The binder covers a mostly helical patch on the bacterial ribonuclease VapC, where nonpolar side chains lie among charged and polar ones.

Target sequence: MLVDTDVLIWYMRGNRNAFNAIEKKNNFHISVITYIELVQGMRNKMELNALRKSLRNWNVSIIYITEEISAKAMFYVEQHYLSQSIELADVFIGATAVAYGLPLLTGNEKHYKPLKDVRVTRFHP

Starting binder, a 64-residue minibinder: RKLSKAERELLARAFAAYNEYLEENPEAAEEVETDEEAERQYYEGLSVLGLSDEEVEVVKRLLA

The two are predicted to dock like this:
């Protein structure tokens, strides 16, 4: 299971559905893009330390951007080059899910619908 | 070192509490100049948002 950034943001806001969804996983994957987005949202070292502790406790595996992921991201952008609603982060996260054959847990299903072969497991906050 | 479910729930509550604290007190993040001050403000925020003294001490141990 690849977990999208929004699910982890809901968790940090105290959402019980997000907590329960994450707690059901012994481990899960996140894209390095998700890790970067989460870190950019931290407002001090204590929040960052808490984030790192939680990710370690969940045995989170970070998937880095490989050549294959980059190539898939390029393909997605070329297919949707006129769309201003497709975010670079979503393209890379979607490409990661497809390259690793992982379903993507997200509440942002609309963002991934245009991306071919992304298998979405819908998260409801 | 593995955390218990109760410890994981406490960390989740700490995340939510501190996030709410900064939303209600945005200037508090701007007033912090040192790591020691950031640490003090973080735990102060947890207390304000309803973690007991015992719960804050557990969070301190978990984040040490």
């Amino acid at each position: 299971m690849l977990v999208d950034t929004d699910v982890l943001i809901w968790y940090m806001r105290g959402n019980r559905n997000a907590f329960n969804a994450i707690e059901k996983k012994n481990n899960f994957h996140i894209s390095v893009i998700t890790y970067i987005e989460l870190v950019q949202g931290m407002r001090n070292k204590m929040e960052l330390n808490a984030l790192r502790k939680s990710l370690r406790n969940w045995n989170v595996s970070i998937i880095y951007i490989t050549e294959e992921i980059s190539a898939k991201a390029m393909f997605y952008v070329e297919q949707h080059y006129l769309s201003q609603s497709i975010e670079l982060a979503d393209v890379f996260i979607g490409a990661t899910a497809v390259a690793y054959g992982l379903p993507l847990l997200t509440g942002n299903e609309k963002h991934y619908k245009p991306l071919k072969d992304v298998r979405v497991t819908r998260f409801h906050p | 070192r593995k955390l218990s479910k109760a410890e994981r729930e406490l960390l989740a509550r700490a995340f939510a509490a501190y996030n709410e604290y900064l939303e209600e007190n945005p200037e508090a993040a701007e007033e912090v100049e040192t790591d020691e001050e950031a640490e003090r403000q973080y735990y102060e925020g947890l207390s304000v948002l309803g973690l007991s003294d015992e719960e804050v001490e557990v969070v301190k141990r978990l984040l040490a």

All structures and binding effects here are model predictions, and experiments might show otherwise. Substitutions are always in the binder, and each variant is built on the best design so far.

## Variant 1

Problem: The substitutions are E to I at position 9, L to K at position 11 and L to N at position 62. E9 rests on target F19, L11 grazes target Y11, K53 and S54, and L62's backbone hydrogen-bonds to target K53. Are they predicted to harm binding?

Solution: Yes, severely. No reliable complex emerges, so contacts cannot explain the loss. Removing nonpolar leucines may contribute.

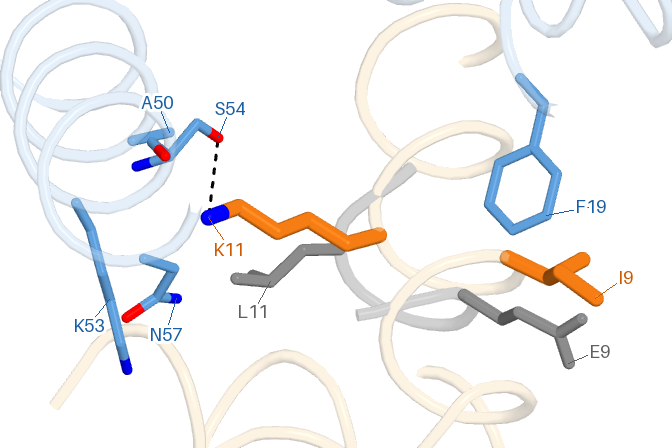
Substitutions L to K at position 11 and E to I at position 9 near target F19, K53 and S54, with old side chains gray, new ones orange and target residues blue. Dashes in these pictures mark polar contacts in a single prediction; only those that persist from model to model count as bonds in the text.

## Variant 2

Problem: The binder takes L to Y at position 11, D to F at position 35 and A to F at position 38. L11 grazes the target, D35 forms a salt bridge with target K45, and A38 brushes target M46. How does predicted binding look?

Solution: Very poor, with no dependable placement on the target. Phenylalanine cannot form that salt bridge, and the added rings may cause crowding.

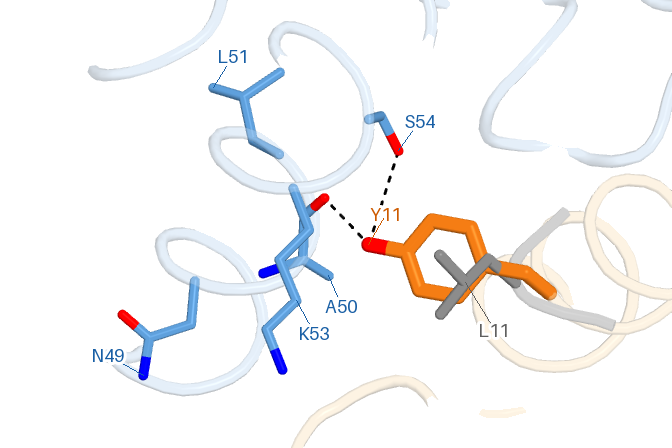
L to Y at position 11, near target A50, K53 and S54.

## Variant 3

Problem: The only substitution is L to I at position 62, whose backbone hydrogen-bonds to target K53. Where does the variant land relative to the best design so far?

Solution: Above it in predicted binding, so I62 is carried forward. The bond persists, binder A16 gains a backbone hydrogen bond to target M12 and contact with R13, and binder L63 reaches target M46. Isoleucine may help indirectly by adjusting how the helices sit.

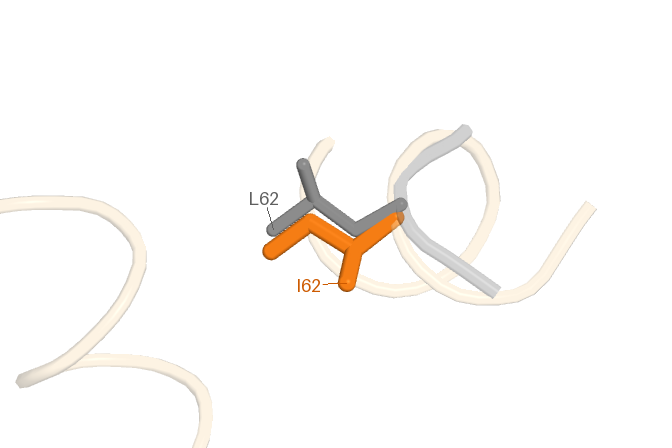
L to I at position 62, with no target residue near enough to draw.

## Variant 4

Problem: E20 has no lasting target contact. If E to A at position 20 were the only difference, would predicted binding remain the same?

Solution: Yes, roughly, and the substitution is not kept. Alanine makes no lasting contact either.

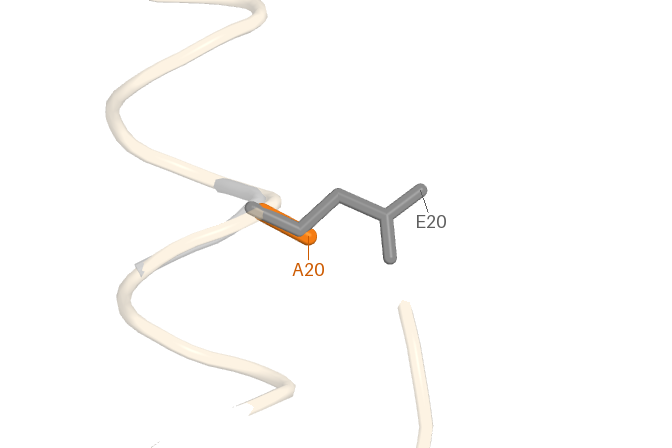
E to A at position 20, with no target residue near enough to draw.

## Variant 5

Problem: The substitutions are F to M at position 15, L to A at position 22 and A to V at position 29. F15 packs against target Y11, M12, A50 and L51, L22 meets target R43, and A29 has no lasting contact. Are they deleterious to predicted binding?

Solution: No, they are strongly advantageous, and all are carried forward. M15 retains target M12 and A50, while A22 and V29 both touch target R43. Flexible methionine and small alanine may let the first helix settle better, though no substitution can be credited alone.

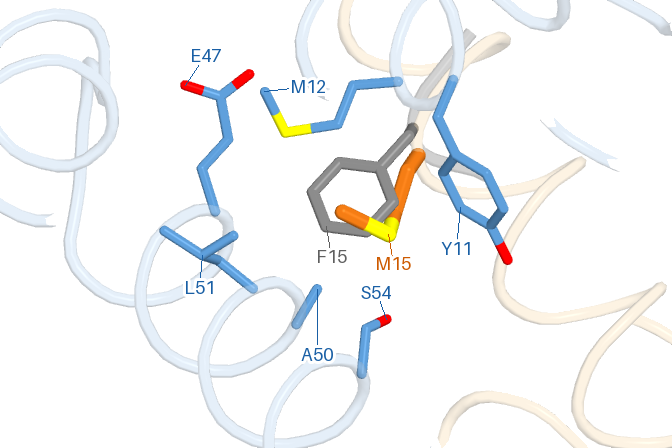
F to M at position 15, among target Y11, M12, A50 and L51.

## Variant 6

Problem: V32 lies in a binder loop without lasting target contact. How does V to A at position 32 look for binding?

Solution: Unremarkable, with predicted binding about unchanged, so V32 stays. Alanine also makes no lasting contact, and binder Y42 loses touch with target E47 at little apparent cost.

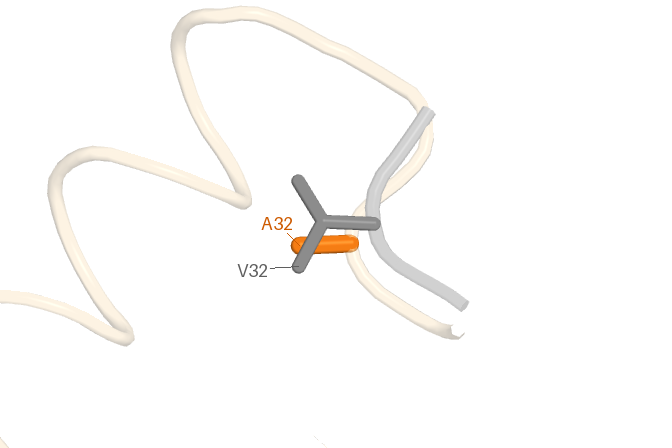
V to A at position 32, with no target residue near enough to draw.

## Variant 7

Problem: V48, in the binder's third helix, makes no persistent target contact. Where does V to A at position 48 land against the best design so far?

Solution: On par in the prediction, and V48 stays. The interface is unchanged, probably because neither side chain engages it.

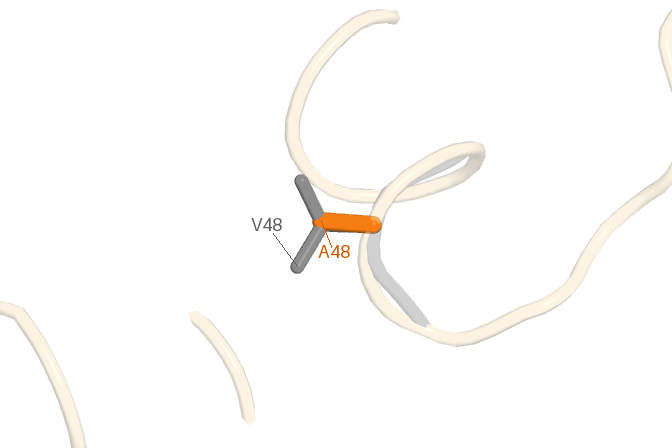
V to A at position 48, with no target residue near enough to draw.

## Variant 8

Problem: Consider L to T at position 3, R to K at position 8 and A to Y at position 16. L3 touches target K53 and N57, R8 forms a salt bridge with target E23, and A16 meets target M12 and R13. Would predicted binding remain the same?

Solution: No, it would fall sharply. T3 keeps target N57 but loses K53, K8 leaves target E23 for F19, N57 and W58, and Y16 adds target G14. The lost salt bridge is one plausible cause.

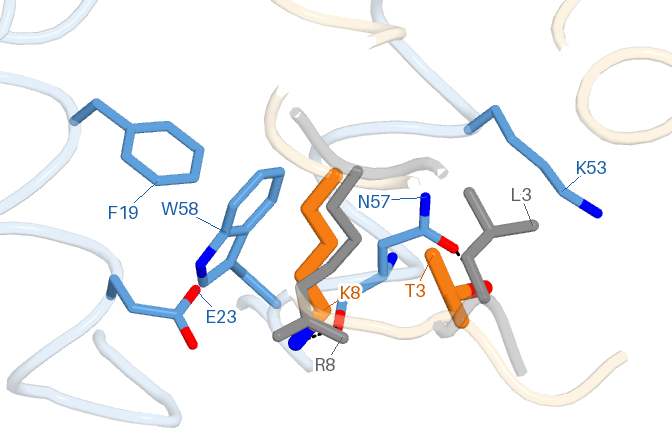
R to K at position 8 and L to T at position 3, near target E23, K53 and N57.

## Variant 9

Problem: The binder takes A to W at position 16, Y to R at position 18 and Y to Q at position 42. A16 meets target M12 and R13, Y18 hydrogen-bonds to target N44 and lies against E47, and Y42 covers target M46 and E47. Is predicted binding harmed?

Solution: Yes, greatly. W16 spreads toward target F19, R18 pairs with target E47, and Q42 hydrogen-bonds to target N44 and M46. However, the bonds from position 18 to target N44 and from binder D35 to target K45 vanish, suggesting a disruptive rearrangement.

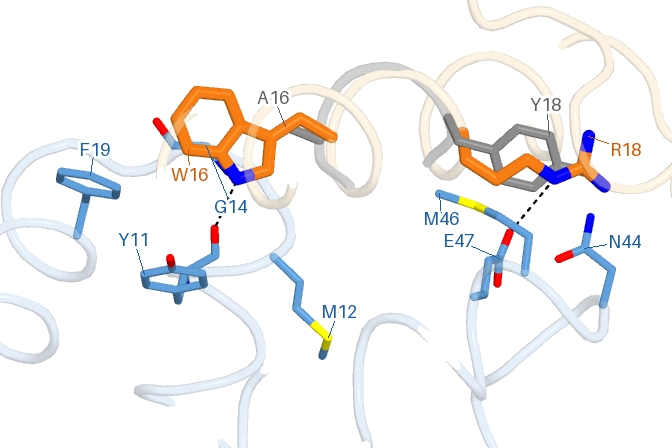
A to W at position 16 and Y to R at position 18, near target M12, F19, N44 and E47.

## Variant 10

Problem: The substitutions are L to I at position 11, Y to D at position 18 and E to D at position 39. L11 touches target K53, Y18 target N44 and E47, and E39 target M46. How does predicted binding look?

Solution: Poor; it deteriorates greatly. I11 only brushes target S54, while D39 keeps target M46. D18 pairs with target R43 but sits near the negative E47, a likely repulsion. Binder D35 also loses its salt bridge.

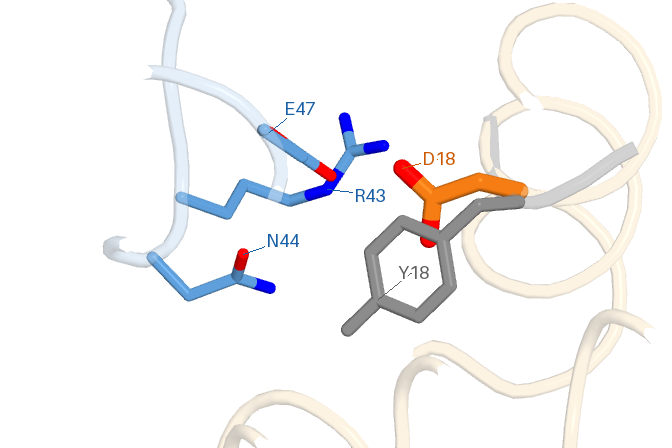
Y to D at position 18, near target R43, N44 and E47.

## Variant 11

Problem: L63, in the binder's last helix, rests on target A50. Where does L to Y at position 63 land against the best design so far?

Solution: Far below it in predicted binding. Y63 touches target M46, A50 and K53, but binder L3 loses target K53 and its hydrogen bond to N57. The larger ring probably shifts the binder, costing contacts elsewhere.

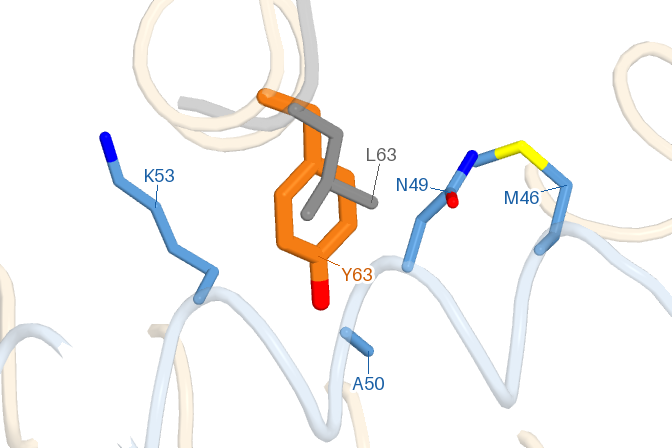
L to Y at position 63, near target M46, A50 and K53.

## Variant 12

Problem: Consider R to F at position 8, E to D at position 9 and L to K at position 63. R8 pairs with target E23, E9 touches target F19, and L63 target A50. Would predicted binding remain the same?

Solution: No, it would drop steeply, with no trustworthy complex. Losing the salt bridge and placing a charge beside nonpolar target A50 are possible causes.

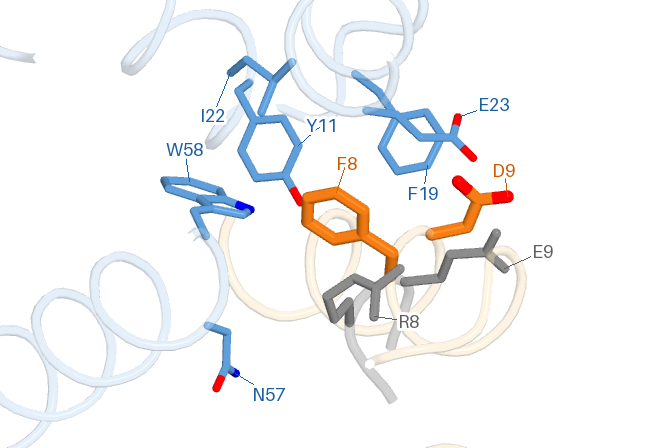
R to F at position 8 and E to D at position 9, near target F19, E23 and W58.

## Variant 13

Problem: E24, in the binder's first helix, has no lasting target contact. Is E to A at position 24 deleterious to predicted binding?

Solution: No, it is about neutral and is not kept. Alanine gains no contact, and the charge appears dispensable.

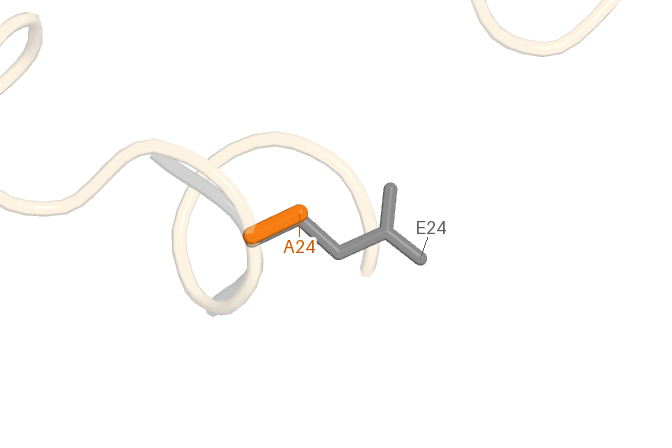
E to A at position 24, with no target residue near enough to draw.

## Variant 14

Problem: The binder takes M to V at position 15, N to Q at position 19 and E to L at position 39. M15 packs against target M12 and A50, N19 hydrogen-bonds to target R43, and E39 touches target M46. How does predicted binding look?

Solution: Much weaker. L39 keeps target M46, but V15 loses target A50, Q19 loses the hydrogen bond, and binder A16 loses its bond to target M12. Valine may be too short and glutamine too long.

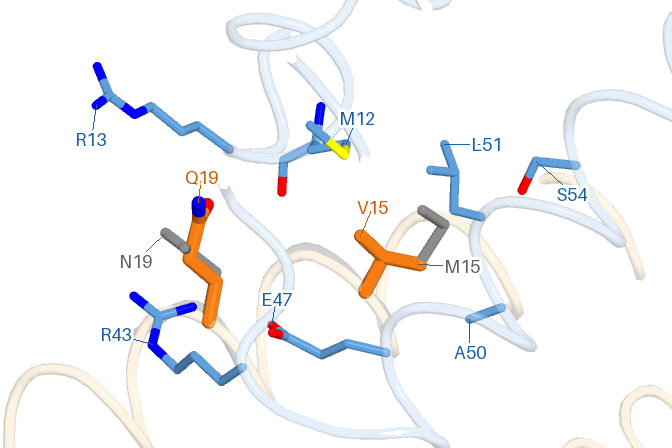
M to V at position 15 and N to Q at position 19, near target M12, R43 and A50.

## Variant 15

Problem: The substitutions are A to L at position 12, Y to A at position 18 and A to P at position 22. A12 lies against target Y11 and F19, Y18 meets target N44 and E47, and A22 target R43. Where does this variant land?

Solution: Far below the best design so far in predicted binding, with no credible complex. Leucine may crowd the target's rings, alanine removes a hydrogen-bonding group, and proline tends to break helices.

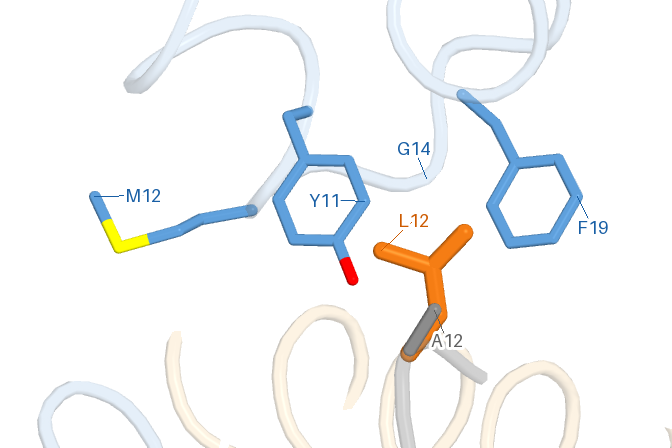
A to L at position 12, near target Y11, M12 and F19.

## Variant 16

Problem: Consider L to F at position 11, N to D at position 19 and V to S at position 29. L11 touches target K53, while N19 and V29 meet target R43. Would predicted binding remain the same?

Solution: No, it would decrease. F11 covers target A50, K53 and S54, S29's backbone bonds to target N44, and D19 pairs with target R43 but approaches E47. That repulsion, along with backbone bonds lost by binder L3 and A16, may outweigh the gains.

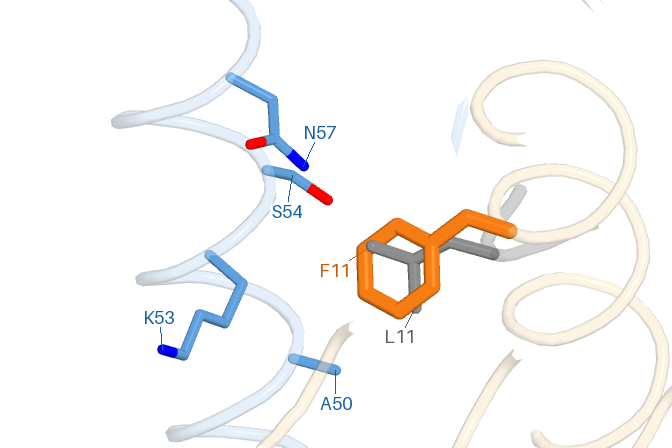
L to F at position 11, near target A50, K53 and S54.

## Variant 17

Problem: The binder takes E to A at position 31, A to L at position 38 and G to V at position 45. A38 brushes target N44 and M46, and the others make no lasting contact. Is predicted binding harmed?

Solution: No, it improves, and all are carried forward. L38 packs against target N44, K45 and M46, while A31 and V45 remain without steady contacts. Leucine plausibly fills a gap, though the others could help by stabilizing the binder's helices.

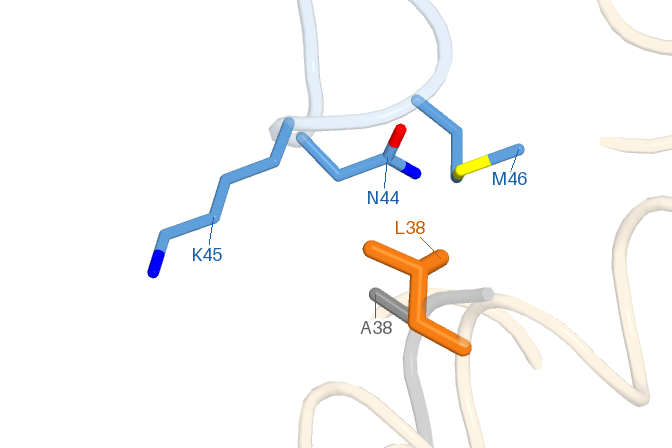
A to L at position 38, near target N44, K45 and M46.

## Variant 18

Problem: The substitutions are R to Q at position 1, A to L at position 22 and L to V at position 63. R1 grazes target N57, A22 touches target R43, and L63 rests on target N49 and A50, its backbone bonding to N49. How does predicted binding look?

Solution: Poor, with a large decline. Q1 grazes target K53 and R56, and L22 adds target E47. V63 loses the bond and close packing, suggesting that valine is too short.

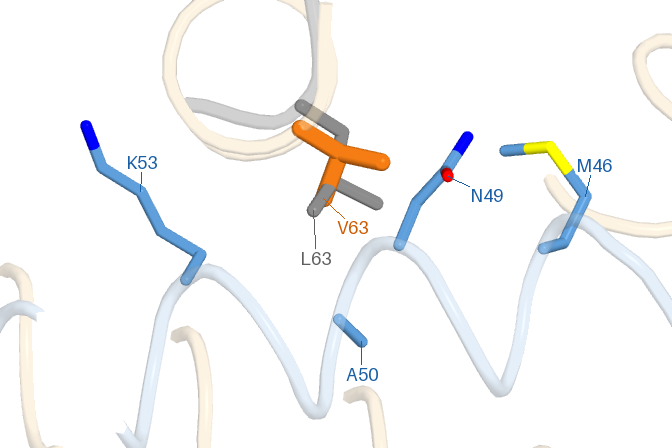
L to V at position 63, near target M46, N49 and A50.

## Variant 19

Problem: Consider K to W at position 2, L to S at position 11 and Y to K at position 18. K2 brushes target N57 and N59, L11 packs against target A50 and K53, and Y18 meets target N44 and E47. Where does this variant land?

Solution: Far below the best design so far in predicted binding. No reliable complex emerges, perhaps because the leucine's packing and the tyrosine's hydrogen bond are removed together.

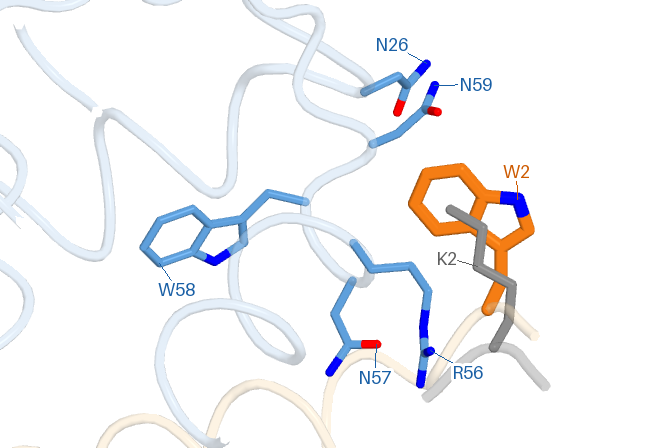
K to W at position 2, near target R56, N57 and N59.

## The resulting design

Variant 17 is the overall best, with a confidently modelled interface and far better predicted binding than the start. It carries M15, A22, V29, A31, L38, V45 and I62.

Final sequence: RKLSKAERELLARAMAAYNEYAEENPEAVEAVETDEELERQYYEVLSVLGLSDEEVEVVKRILA

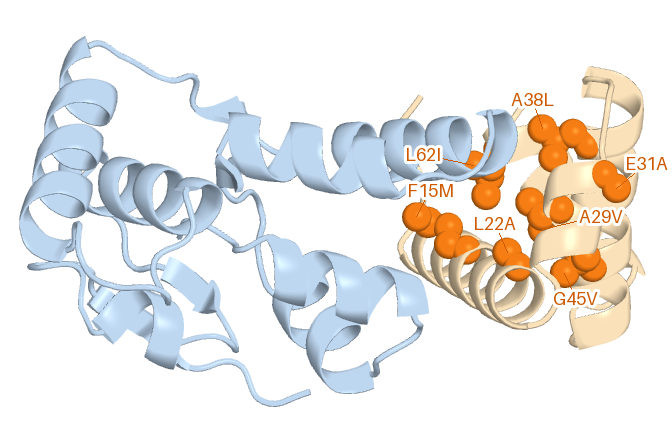
The whole final complex, with the target pale blue, the binder pale orange and side chains that differ from the start as orange spheres.

## What this target wants

The predictions favor medium-sized nonpolar side chains along the target's M46 to K53 stretch: binder L11 against A50 and K53, M15 against A50 and M12, L38 against M46 and its neighbours, and L63 against N49 and A50. Binder Y42 and Y43 also cover target M46. Alanine appears to suit the close approaches at positions 12, 16 and 22, and isoleucine is preferred to leucine at position 62.

Around these, the favored design pairs binder R8 with target E23 and binder D35 with target K45. Binder Y18 and N19 offer uncharged hydrogen bonds to target N44 and R43, and the backbone of binder L3 bonds to target N57. Positions 20, 24, 32 and 48 each tolerate alanine.

The predictions most clearly disfavor tyrosine at position 63. Other cautions rest on combined substitutions and are less certain: avoid replacing L11 or Y18, enlarging A12 or A16, shortening M15 or L63, breaking those salt bridges, or placing acidic side chains near target E47.